Scientist: The target is a hydrolase from Bacillota, or possibly one domain of it: MYSDYYLSDEHAVLRLAKEWREHKKIIIALDFDNTVYDFHHEGHTYADIFELLRACKEYGCYIVLFAARGDNENEFMTNYLKEHGIEIDGINENLPVVPFQTRKIYYNILLDDRAGLLSAYCTLKEALRIVSKDS

The starting binder is a minibinder of 93 residues: SSVYNMTPEEQEVYDKTLAEAEEFVLENGKASDDQLEEMMFKSPTFLRLANLLLGKDFKSIDEAKKNQKDSDYIIYLSYRLIRDLRQMLAAKQ

Co-folded model of the target and the binder:
């Protein structure tokens, strides 16, 4: 057992659910390559991620794309995600809803293949389940 | 306690709840997350697990759901069991 409070899936899930309930929408930072896009053309699918993101959008969220690609590729990435039912709210910058300016973008949760994607996916899915049960 | 640090008793009740969910899937061929959640919320074994982990003595899941934090935990617990069940079933196939 870890002593640090947020080295716990329970606490991360319950915190995210609380934030979602309080603010009505959360901000999901979403990586592109190897998180939702088969960058190396290896035949990987991302159906589980897409299903979750569509469900989050239906319930209420913002998605900010947080990708290490040049601005000239923003239209491609936006169109690709739109073709999978994912409307993004911004790219590589704080969304207008964020009341401050910082170099690090603000988000409630990050989906990135380099940032423990399975743990983040499960946390987001479980928090959505919790807030969706509100009457 | 917590799902990450269950006592032997908590773990035994967790495993029994998981076994009940597995039996439900086998009897029905398959089950949605909603069906599994409903089955768990009616299970005396799941209620006992929730009480052990929360340190409470609720008589029903409906009673436990009157408090937002307890309700959130119970929903999380049911989904954690469903996730473990799905992984266990996939590994057996």
């Amino acid at each position: 057992m870890y002593s640090d409070y947020y080295l716990s899936d329970e606490h991360a899930v319950l915190r995210l659910a609380k934030e979602w309930r309080e603010h009505k929408k959360i901000i999901i930072a979403l990586d592109f390559d190897n998180t939702v896009y088969d960058f190396h053309h290896e035949g990987h699918t991302y159906a589980d991620i897409f299903e979750l993101l569509r469900a989050c959008k239906e319930y209420g969220c913002y998605i900010v794309l947080f990708a290490a690609r040049g601005d000239n590729e923003n239209e491609f990435m936006t169109n690709y995600l739109k073709e999978h039912g994912i409307e993004i709210d911004g790219i590589n910058e704080n969304l207008p809803v964020v009341p401050f300016q910082t170099r690090k973008i603000y988000y409630n949760i990050l989906l990135d293949d380099r940032a423990g994607l399975l743990s983040a996916y499960c946390t987001l899915k479980e928090a959505l389940r919790i807030v969706s049960k509100d009457s | 306690s917590s799902v990450y640090n269950m006592t032997p008793e908590e773990q035994e009740v967790y495993d029994k709840t998981l076994a009940e969910a597995e039996e439900f899937v086998l009897e029905n061929g398959k089950a949605s997350d909603d069906q599994l959640e409903e089955m768990m919320f009616k299970s005396p074994t799941f209620l006992r697990l929730a009480n052990l982990l929360l340190g409470k003595d609720f008589k029903s899941i409906d009673e436990a759901k009157k408090n937002q934090k307890d309700s959130d935990y119970i929903i999380y617990l049911s989904y954690r069991l469903i996730r473990d069940l799905r992984q266990m079933l996939a590994a057996k196939q």

Where do they meet?

Colleague: On a mostly helical, highly charged face of the target. The binder's fifth helix lies against target Glu10, Val13 and Arg21 and a stretch from Cys122 to Lys133. Its second helix presents acidic side chains to target Arg129 and Lys133, and its N-terminal loop reaches target Met1, Ser8, Asp9 and Glu10. All the structures and binding effects we discuss are computed predictions, not laboratory measurements.

Scientist: Each step changes the baseline, the best design so far. What happens with binder Ser2 to Met together with Glu37 to Asn?

Colleague: The pair ranks worse, and the binder has no reliable predicted placement. Ser2 only grazes target Glu10, whereas Glu37, in the second helix, forms salt bridges with target Arg129 and Lys133. Neutral Asn cannot form those, but with both changes made at once, neither can be singled out.

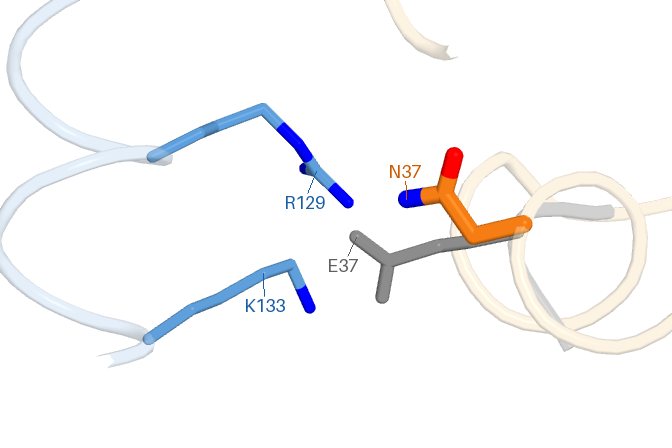
Glu37 to Asn near target Arg129 and Lys133, with the old side chain gray, the new one orange and target residues blue. Only one of the repeated predictions is pictured each time, with dashes for its possible hydrogen bonds; only those that persist from model to model count as bonds in the text.

Scientist: And Val3 to Ile, in the N-terminal loop?

Colleague: It is predicted to be harmless, with no gain, so Val stays. Val3 hydrogen-bonds to target Glu10 through its backbone, while Ile only brushes that residue. The extra carbon seems to find nothing useful to do.

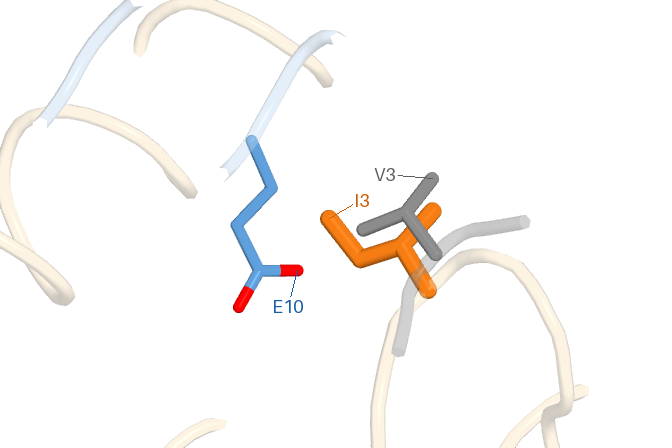
Val3 to Ile beside target Glu10.

Scientist: What about Tyr76 to His, in the fifth helix?

Colleague: The calculation disfavors it. Tyr76 rests against target Glu10, Val13 and Glu126, and with His the complex becomes uncertain. A smaller, more polar ring probably covers this surface less well.

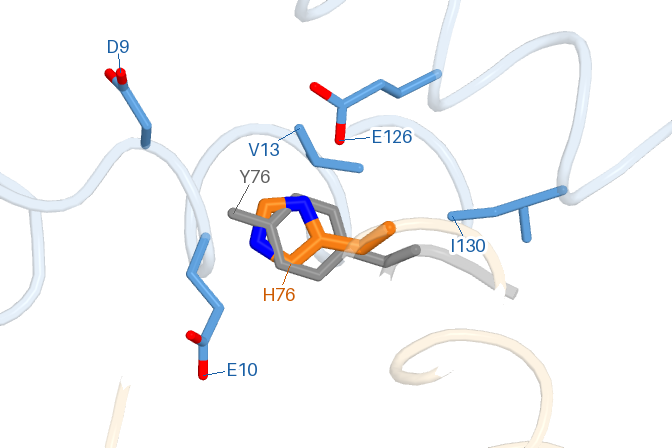
Tyr76 to His amid target Asp9, Glu10, Val13, Glu126 and Ile130.

Scientist: Suppose that helix takes both Gln68 to Arg and Ile75 to Tyr.

Colleague: That ranks about level, and the baseline stands. Arg68 lies against target Arg21 as Gln does, though it brings positive charges together. Ile75 touches target Arg129, Ile130 and Lys133, while Tyr keeps only Lys133. The combination is tolerated, but opposing effects could be hidden in it.

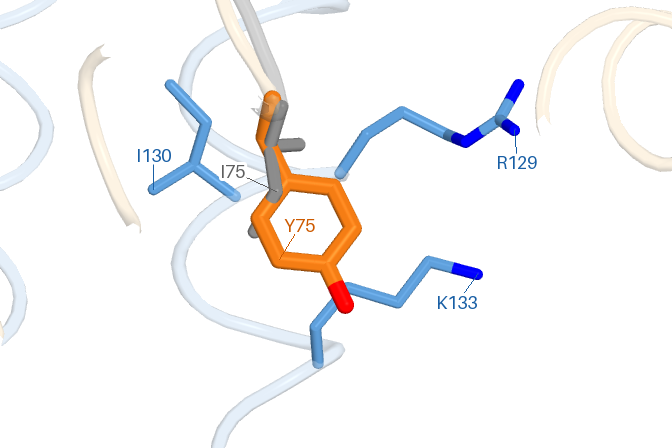
Ile75 to Tyr with target Arg129, Ile130 and Lys133.

Scientist: How does Asp72 to Asn fare, on the same helix?

Colleague: It is computed to be unfavorable, and no dependable binding arrangement emerges. Asp72 forms a salt bridge with target Arg21 and leans on target Ile130. Asn is nearly the same shape but uncharged, which suggests that the negative charge matters here.

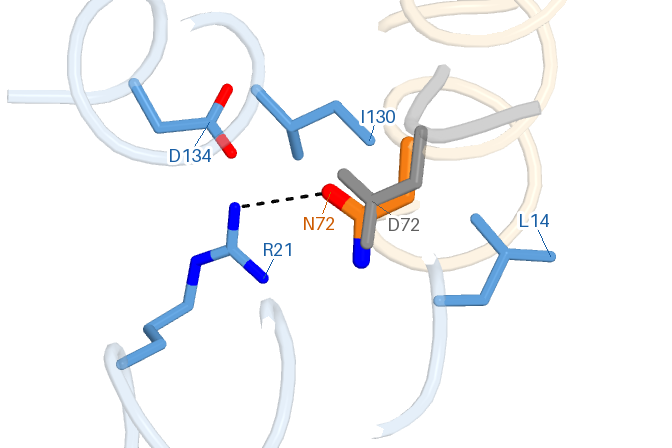
Asp72 to Asn near target Leu14, Arg21, Ile130 and Asp134.

Scientist: And Glu37 to Tyr combined with Asp72 to Pro?

Colleague: Together they are predicted to be harmful, leaving the binder's position unresolved. They remove the acids that pair with target Arg129, Lys133 and Arg21, and proline can also disrupt a helix. The previous step makes position 72 a suspect, but Tyr37 may contribute.

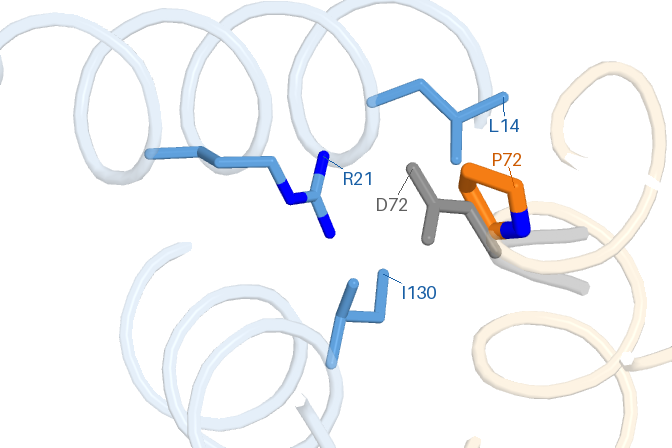
Asp72 to Pro, overlaid on the baseline's pose, near target Leu14, Arg21 and Ile130.

Scientist: What comes of Tyr4 to Phe with Ile75 to Ser?

Colleague: This step ranks worse, without a trustworthy model of the complex. Tyr4, in the loop, contacts target Ser8 and hydrogen-bonds to both the side chain and backbone of target Asp9. Phe lacks its hydroxyl, while Ser75 lacks the hydrocarbon bulk that meets target Arg129, Ile130 and Lys133. Either loss could be responsible.

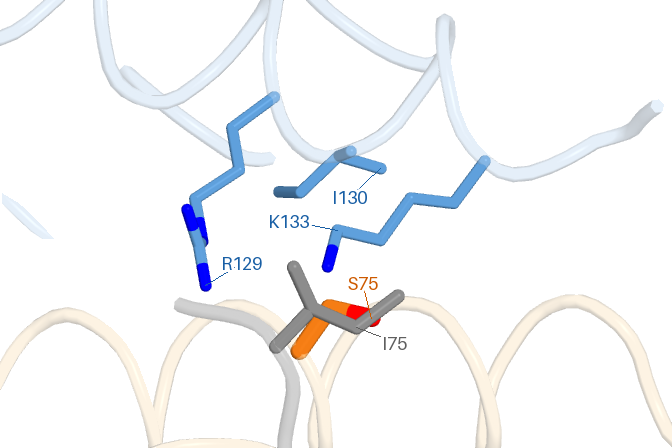
Ile75 to Ser facing target Arg129, Ile130 and Lys133.

Scientist: Then Ile75 to Leu alone?

Colleague: The calculation is indifferent, so Ile remains. Leu keeps target Ile130 and Lys133 but loses Arg129, and binder Tyr4 picks up contact with target Glu10. The exact shape of the hydrophobic side chain at 75 seems negotiable.

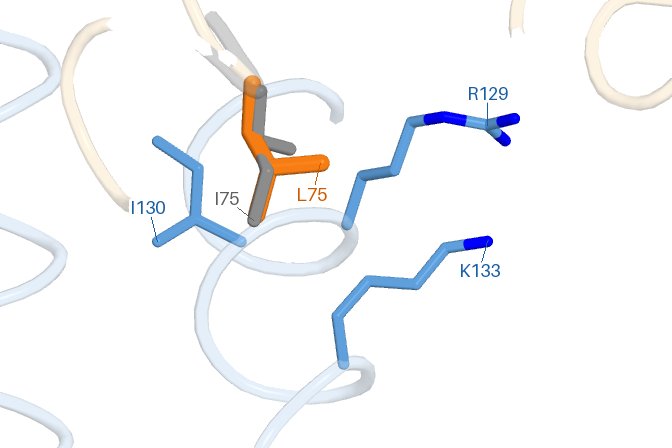
Ile75 to Leu against target Arg129, Ile130 and Lys133.

Scientist: How about Asp72 to Tyr plus Tyr79 to Val?

Colleague: The pair is disfavored by the calculation, and the binder's placement is unclear. Tyr72 cannot make the salt bridge to target Arg21. Further along the fifth helix, Val cannot match Tyr79's reach across target Lys125, Glu126 and Arg129, or its hydrogen bond to Lys125. Since replacing Asp72 alone already ranks worse, this says little about position 79.

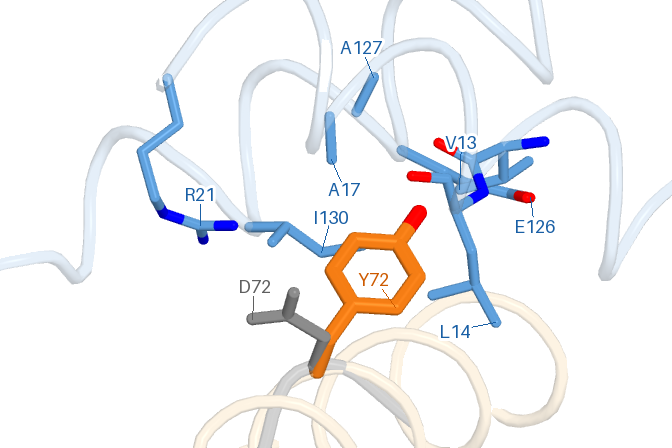
Asp72 to Tyr, overlaid on the baseline's pose, near target Val13, Leu14, Arg21 and Ile130.

Scientist: What does Tyr4 to Asp do?

Colleague: It ranks better and becomes the baseline. The ring's packing and hydrogen bonds at target Asp9 give way to a hydrogen bond with target Ser8, although the new charge sits near target Glu10. Ser8 lies just before a helix, and a carboxylate often suits the exposed backbone NH groups at a helix's start. That may outweigh the repulsion.

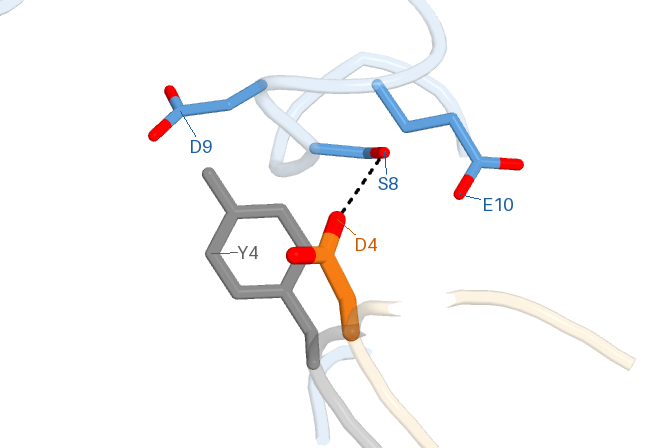
Tyr4 to Asp beside target Ser8, Asp9 and Glu10.

Scientist: With Asp4 in place, what about Lys69 to Glu and Ser71 to Lys?

Colleague: The pair is predicted to be helpful, and both are carried forward. Neither original residue, both in the fifth helix, touches the target consistently. Glu69 now just reaches target Lys18, offering an opposite charge, and Lys71 hydrogen-bonds to the backbone of target Lys133. They plausibly extend the interface, though their shares cannot be separated.

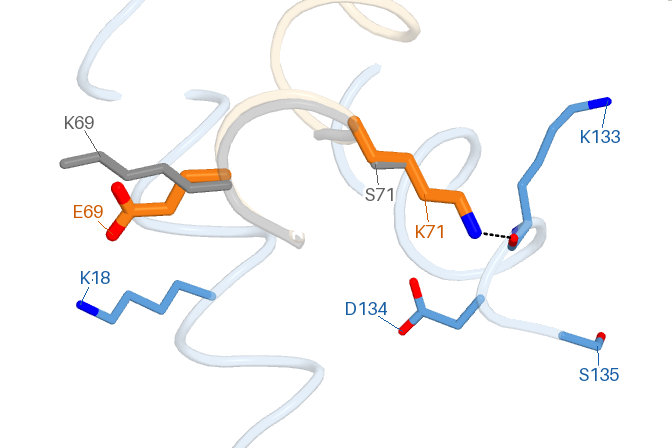
Ser71 to Lys and Lys69 to Glu with target Lys18, Lys133, Asp134 and Ser135.

Scientist: And Tyr79 to Ala?

Colleague: That ranks far better, and Ala79 joins the baseline. Tyr lies across target Lys125, Glu126 and Arg129, whereas Ala touches only Glu126. Elsewhere, binder Asp4 comes near the like charge of target Asp9. These contacts do not explain so large a gain. Perhaps the ring crowds the long target side chains, and a methyl group lets the helix settle more comfortably.

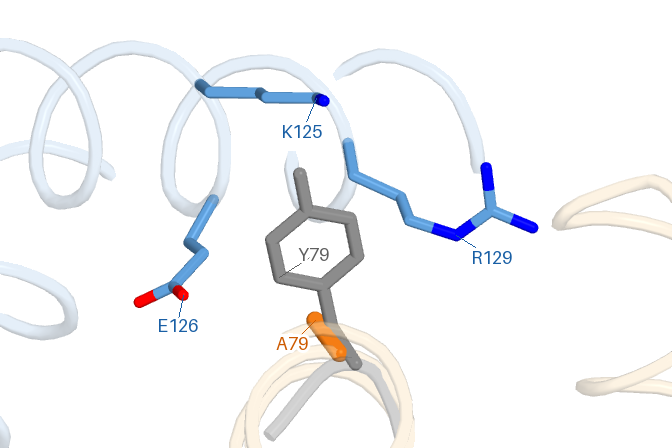
Tyr79 to Ala opposite target Lys125, Glu126 and Arg129.

Scientist: From that baseline, Tyr76 to Glu?

Colleague: The change is computed to be unfavorable, so Tyr stays. Here Tyr76 covers target Glu10 and Val13. Glu keeps Val13 but loses Glu10 and brings its charge up against target Glu126. Binder Glu37 gains packing on target Lys133 and Asp4 is no longer close to the target's acids, apparently without compensating. As with His, losing the large ring seems costly, and repulsion may add to it.

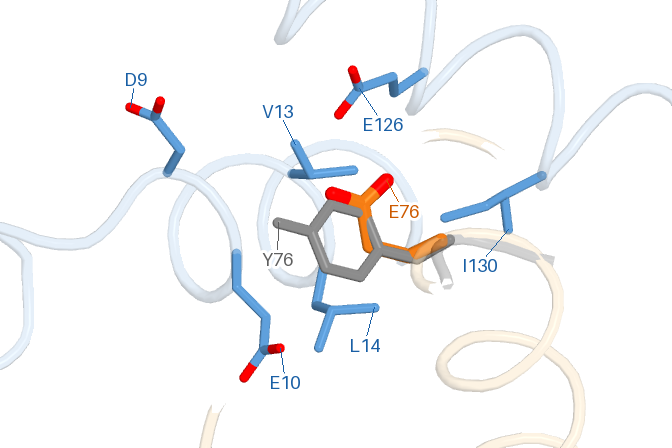
Tyr76 to Glu among target Asp9, Glu10, Val13, Leu14, Glu126 and Ile130.

Scientist: Back in the loop, what about Val3 to Ala?

Colleague: It is computed to be neutral, and Val is retained. The backbone hydrogen bond to target Glu10 survives. With Ile also tolerated, side chain size appears to matter little here.

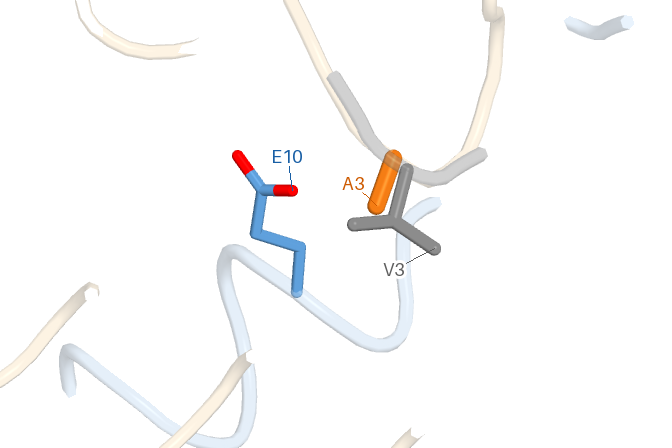
Val3 to Ala next to target Glu10.

Scientist: How does Glu37 to His come out?

Colleague: It ranks about the same, so the baseline keeps Glu. The salt bridges to target Arg129 and Lys133 are replaced by a hydrogen bond and packing with Arg129. Binder Asp33 loses its backbone bond to Arg129 and Asp34 its bridge to Lys133, but Asp33 now pairs with target Lys125, and binder Arg83 with target Asp9. The charged network seems able to rearrange, so an acid at 37 is not essential in this design.

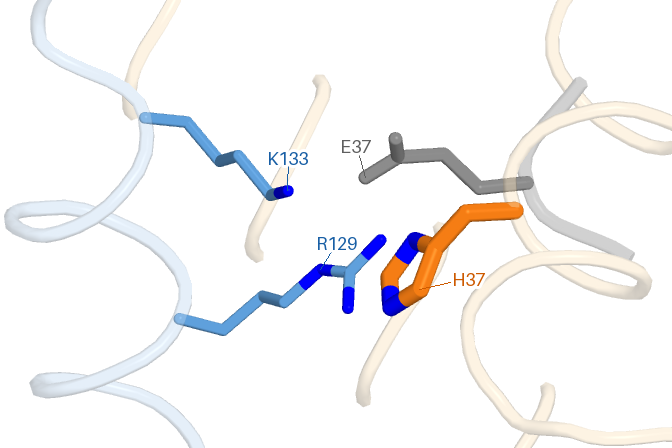
Glu37 to His with target Arg129 and Lys133.

Scientist: And Ile75 to Val along with Ala79 to Leu?

Colleague: The calculation disfavors them, and neither is kept. Val75 holds target Ile130 and Lys133 but loses Arg129, which Leu79 now touches along with Glu126. Binder Tyr76 gains contact with target Leu14 and a hydrogen bond to the Glu10 backbone, while Asp33 and Asp34 lose their respective links to target Arg129 and Lys133. Renewed crowding at 79 would fit the Ala result, but Val75 may share the blame.

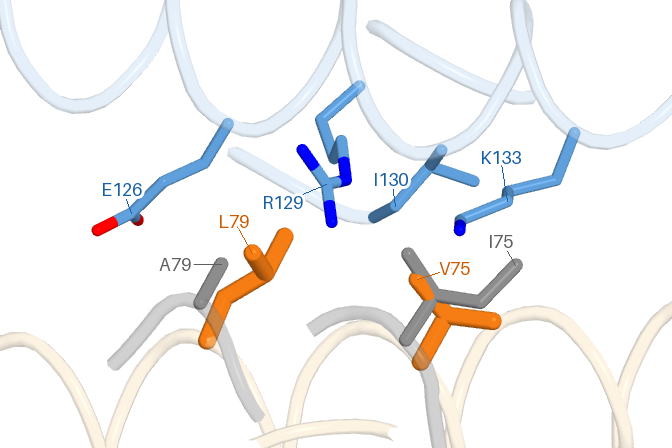
Ile75 to Val and Ala79 to Leu near target Glu126, Arg129, Ile130 and Lys133.

Scientist: What of Arg48 to Glu, in the third helix, with Lys56 to Gln, in a loop?

Colleague: They are predicted to be harmless but no help, and the baseline is unchanged. Neither position has a lasting target contact before or after, which probably explains it. Binder Ala79 loses its contact with target Glu126, at no apparent cost.

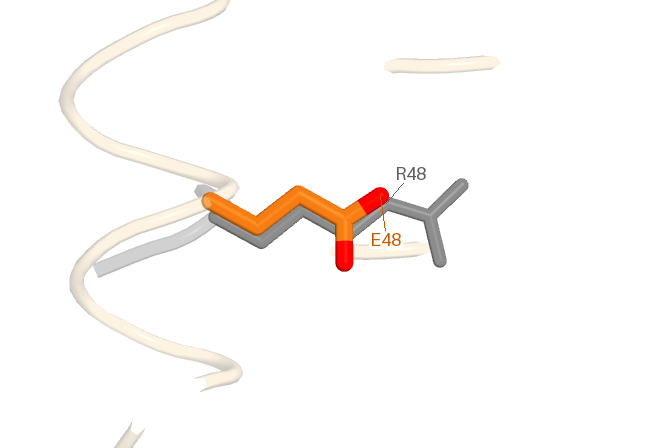
Arg48 to Glu, with no target residue near enough to show.

Scientist: What happens with Asp4 to Tyr, the starting residue?

Colleague: It ranks worse, so Asp stays. In this baseline Asp4 hydrogen-bonds to target Ser8 and the backbone of Asp9 and Glu10. Tyr only touches and hydrogen-bonds to Asp9. Binder Asp33 also loses its backbone bond to target Arg129, and Tyr73 its hydrogen bond to target Glu10. This supports the idea that the start of that target helix suits a carboxylate.

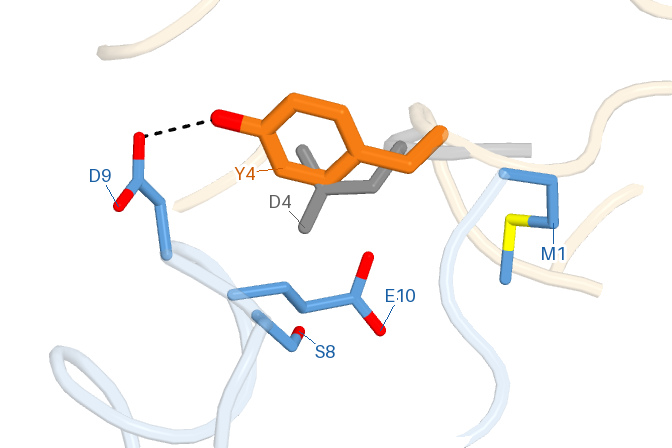
Asp4 to Tyr near target Met1, Ser8, Asp9 and Glu10.

Scientist: And Asp4 to Glu?

Colleague: The calculation favors neither over the other, and Asp is kept. Glu preserves the hydrogen bonds to target Ser8 and the Asp9 and Glu10 backbone, adds packing on Ser8, and remains near Asp9's charge. The carboxylate seems to count for more than the side chain's length.

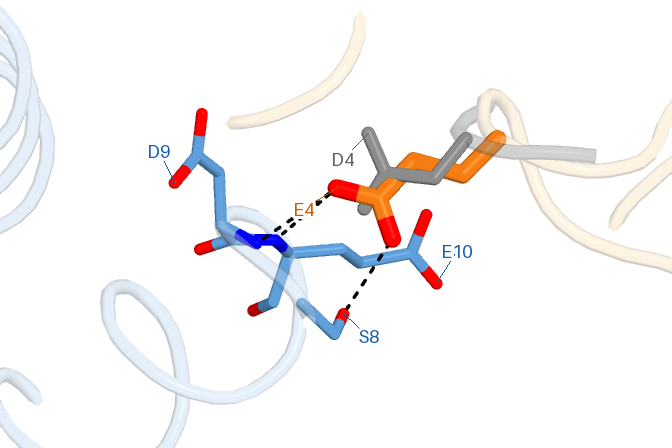
Asp4 to Glu beside target Ser8, Asp9 and Glu10.

Scientist: Which design comes out best overall?

Colleague: The one carrying Tyr4 to Asp, Lys69 to Glu, Ser71 to Lys and Tyr79 to Ala. It ranks far better than the start, and its interface is predicted with confidence. Its sequence is: SSVDNMTPEEQEVYDKTLAEAEEFVLENGKASDDQLEEMMFKSPTFLRLANLLLGKDFKSIDEAKKNQEDKDYIIYLSARLIRDLRQMLAAKQ

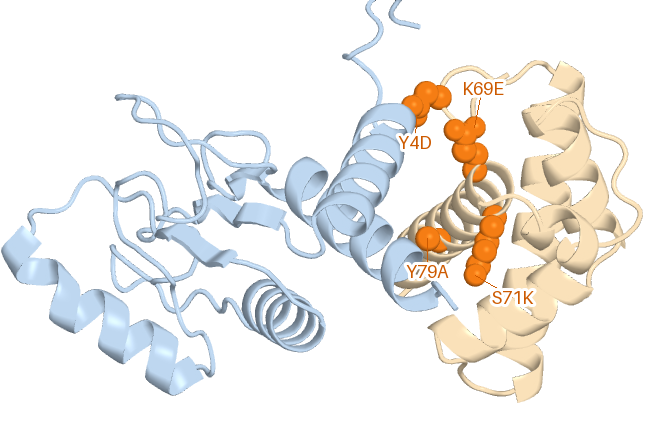
The final complex, with the target pale blue, the binder pale orange and side chains that differ from the start as orange spheres.

Scientist: So what does this target want from a binder?

Colleague: The predictions favor a fifth helix with Asp72 paired to target Arg21, a large aromatic ring at 76 over target Glu10 and Val13, and a small side chain at 79 facing target Glu126. Position 75, beside target Ile130 and Lys133, accepts Ile or Leu. Glu69 and Lys71 are favored together, and in the final model they form a salt bridge with target Lys18 and a hydrogen bond to the Lys133 backbone. In the loop, position 4 prefers Asp or Glu, hydrogen-bonded to target Ser8 and the backbone just beyond it.

Binder Asp34 and Glu37 support the interface by pairing with target Arg129 and Lys133, though His can serve at 37. Arg83 pairs with target Glu126 and Tyr73 bonds to target Glu10, but neither is varied here. Position 3 is forgiving, as are 48 and 56 changed together. The predictions argue against removing the charge at 72, putting His or Glu at 76, and having tyrosine at 4 or 79, even though it touches more of the target at 79 than alanine does.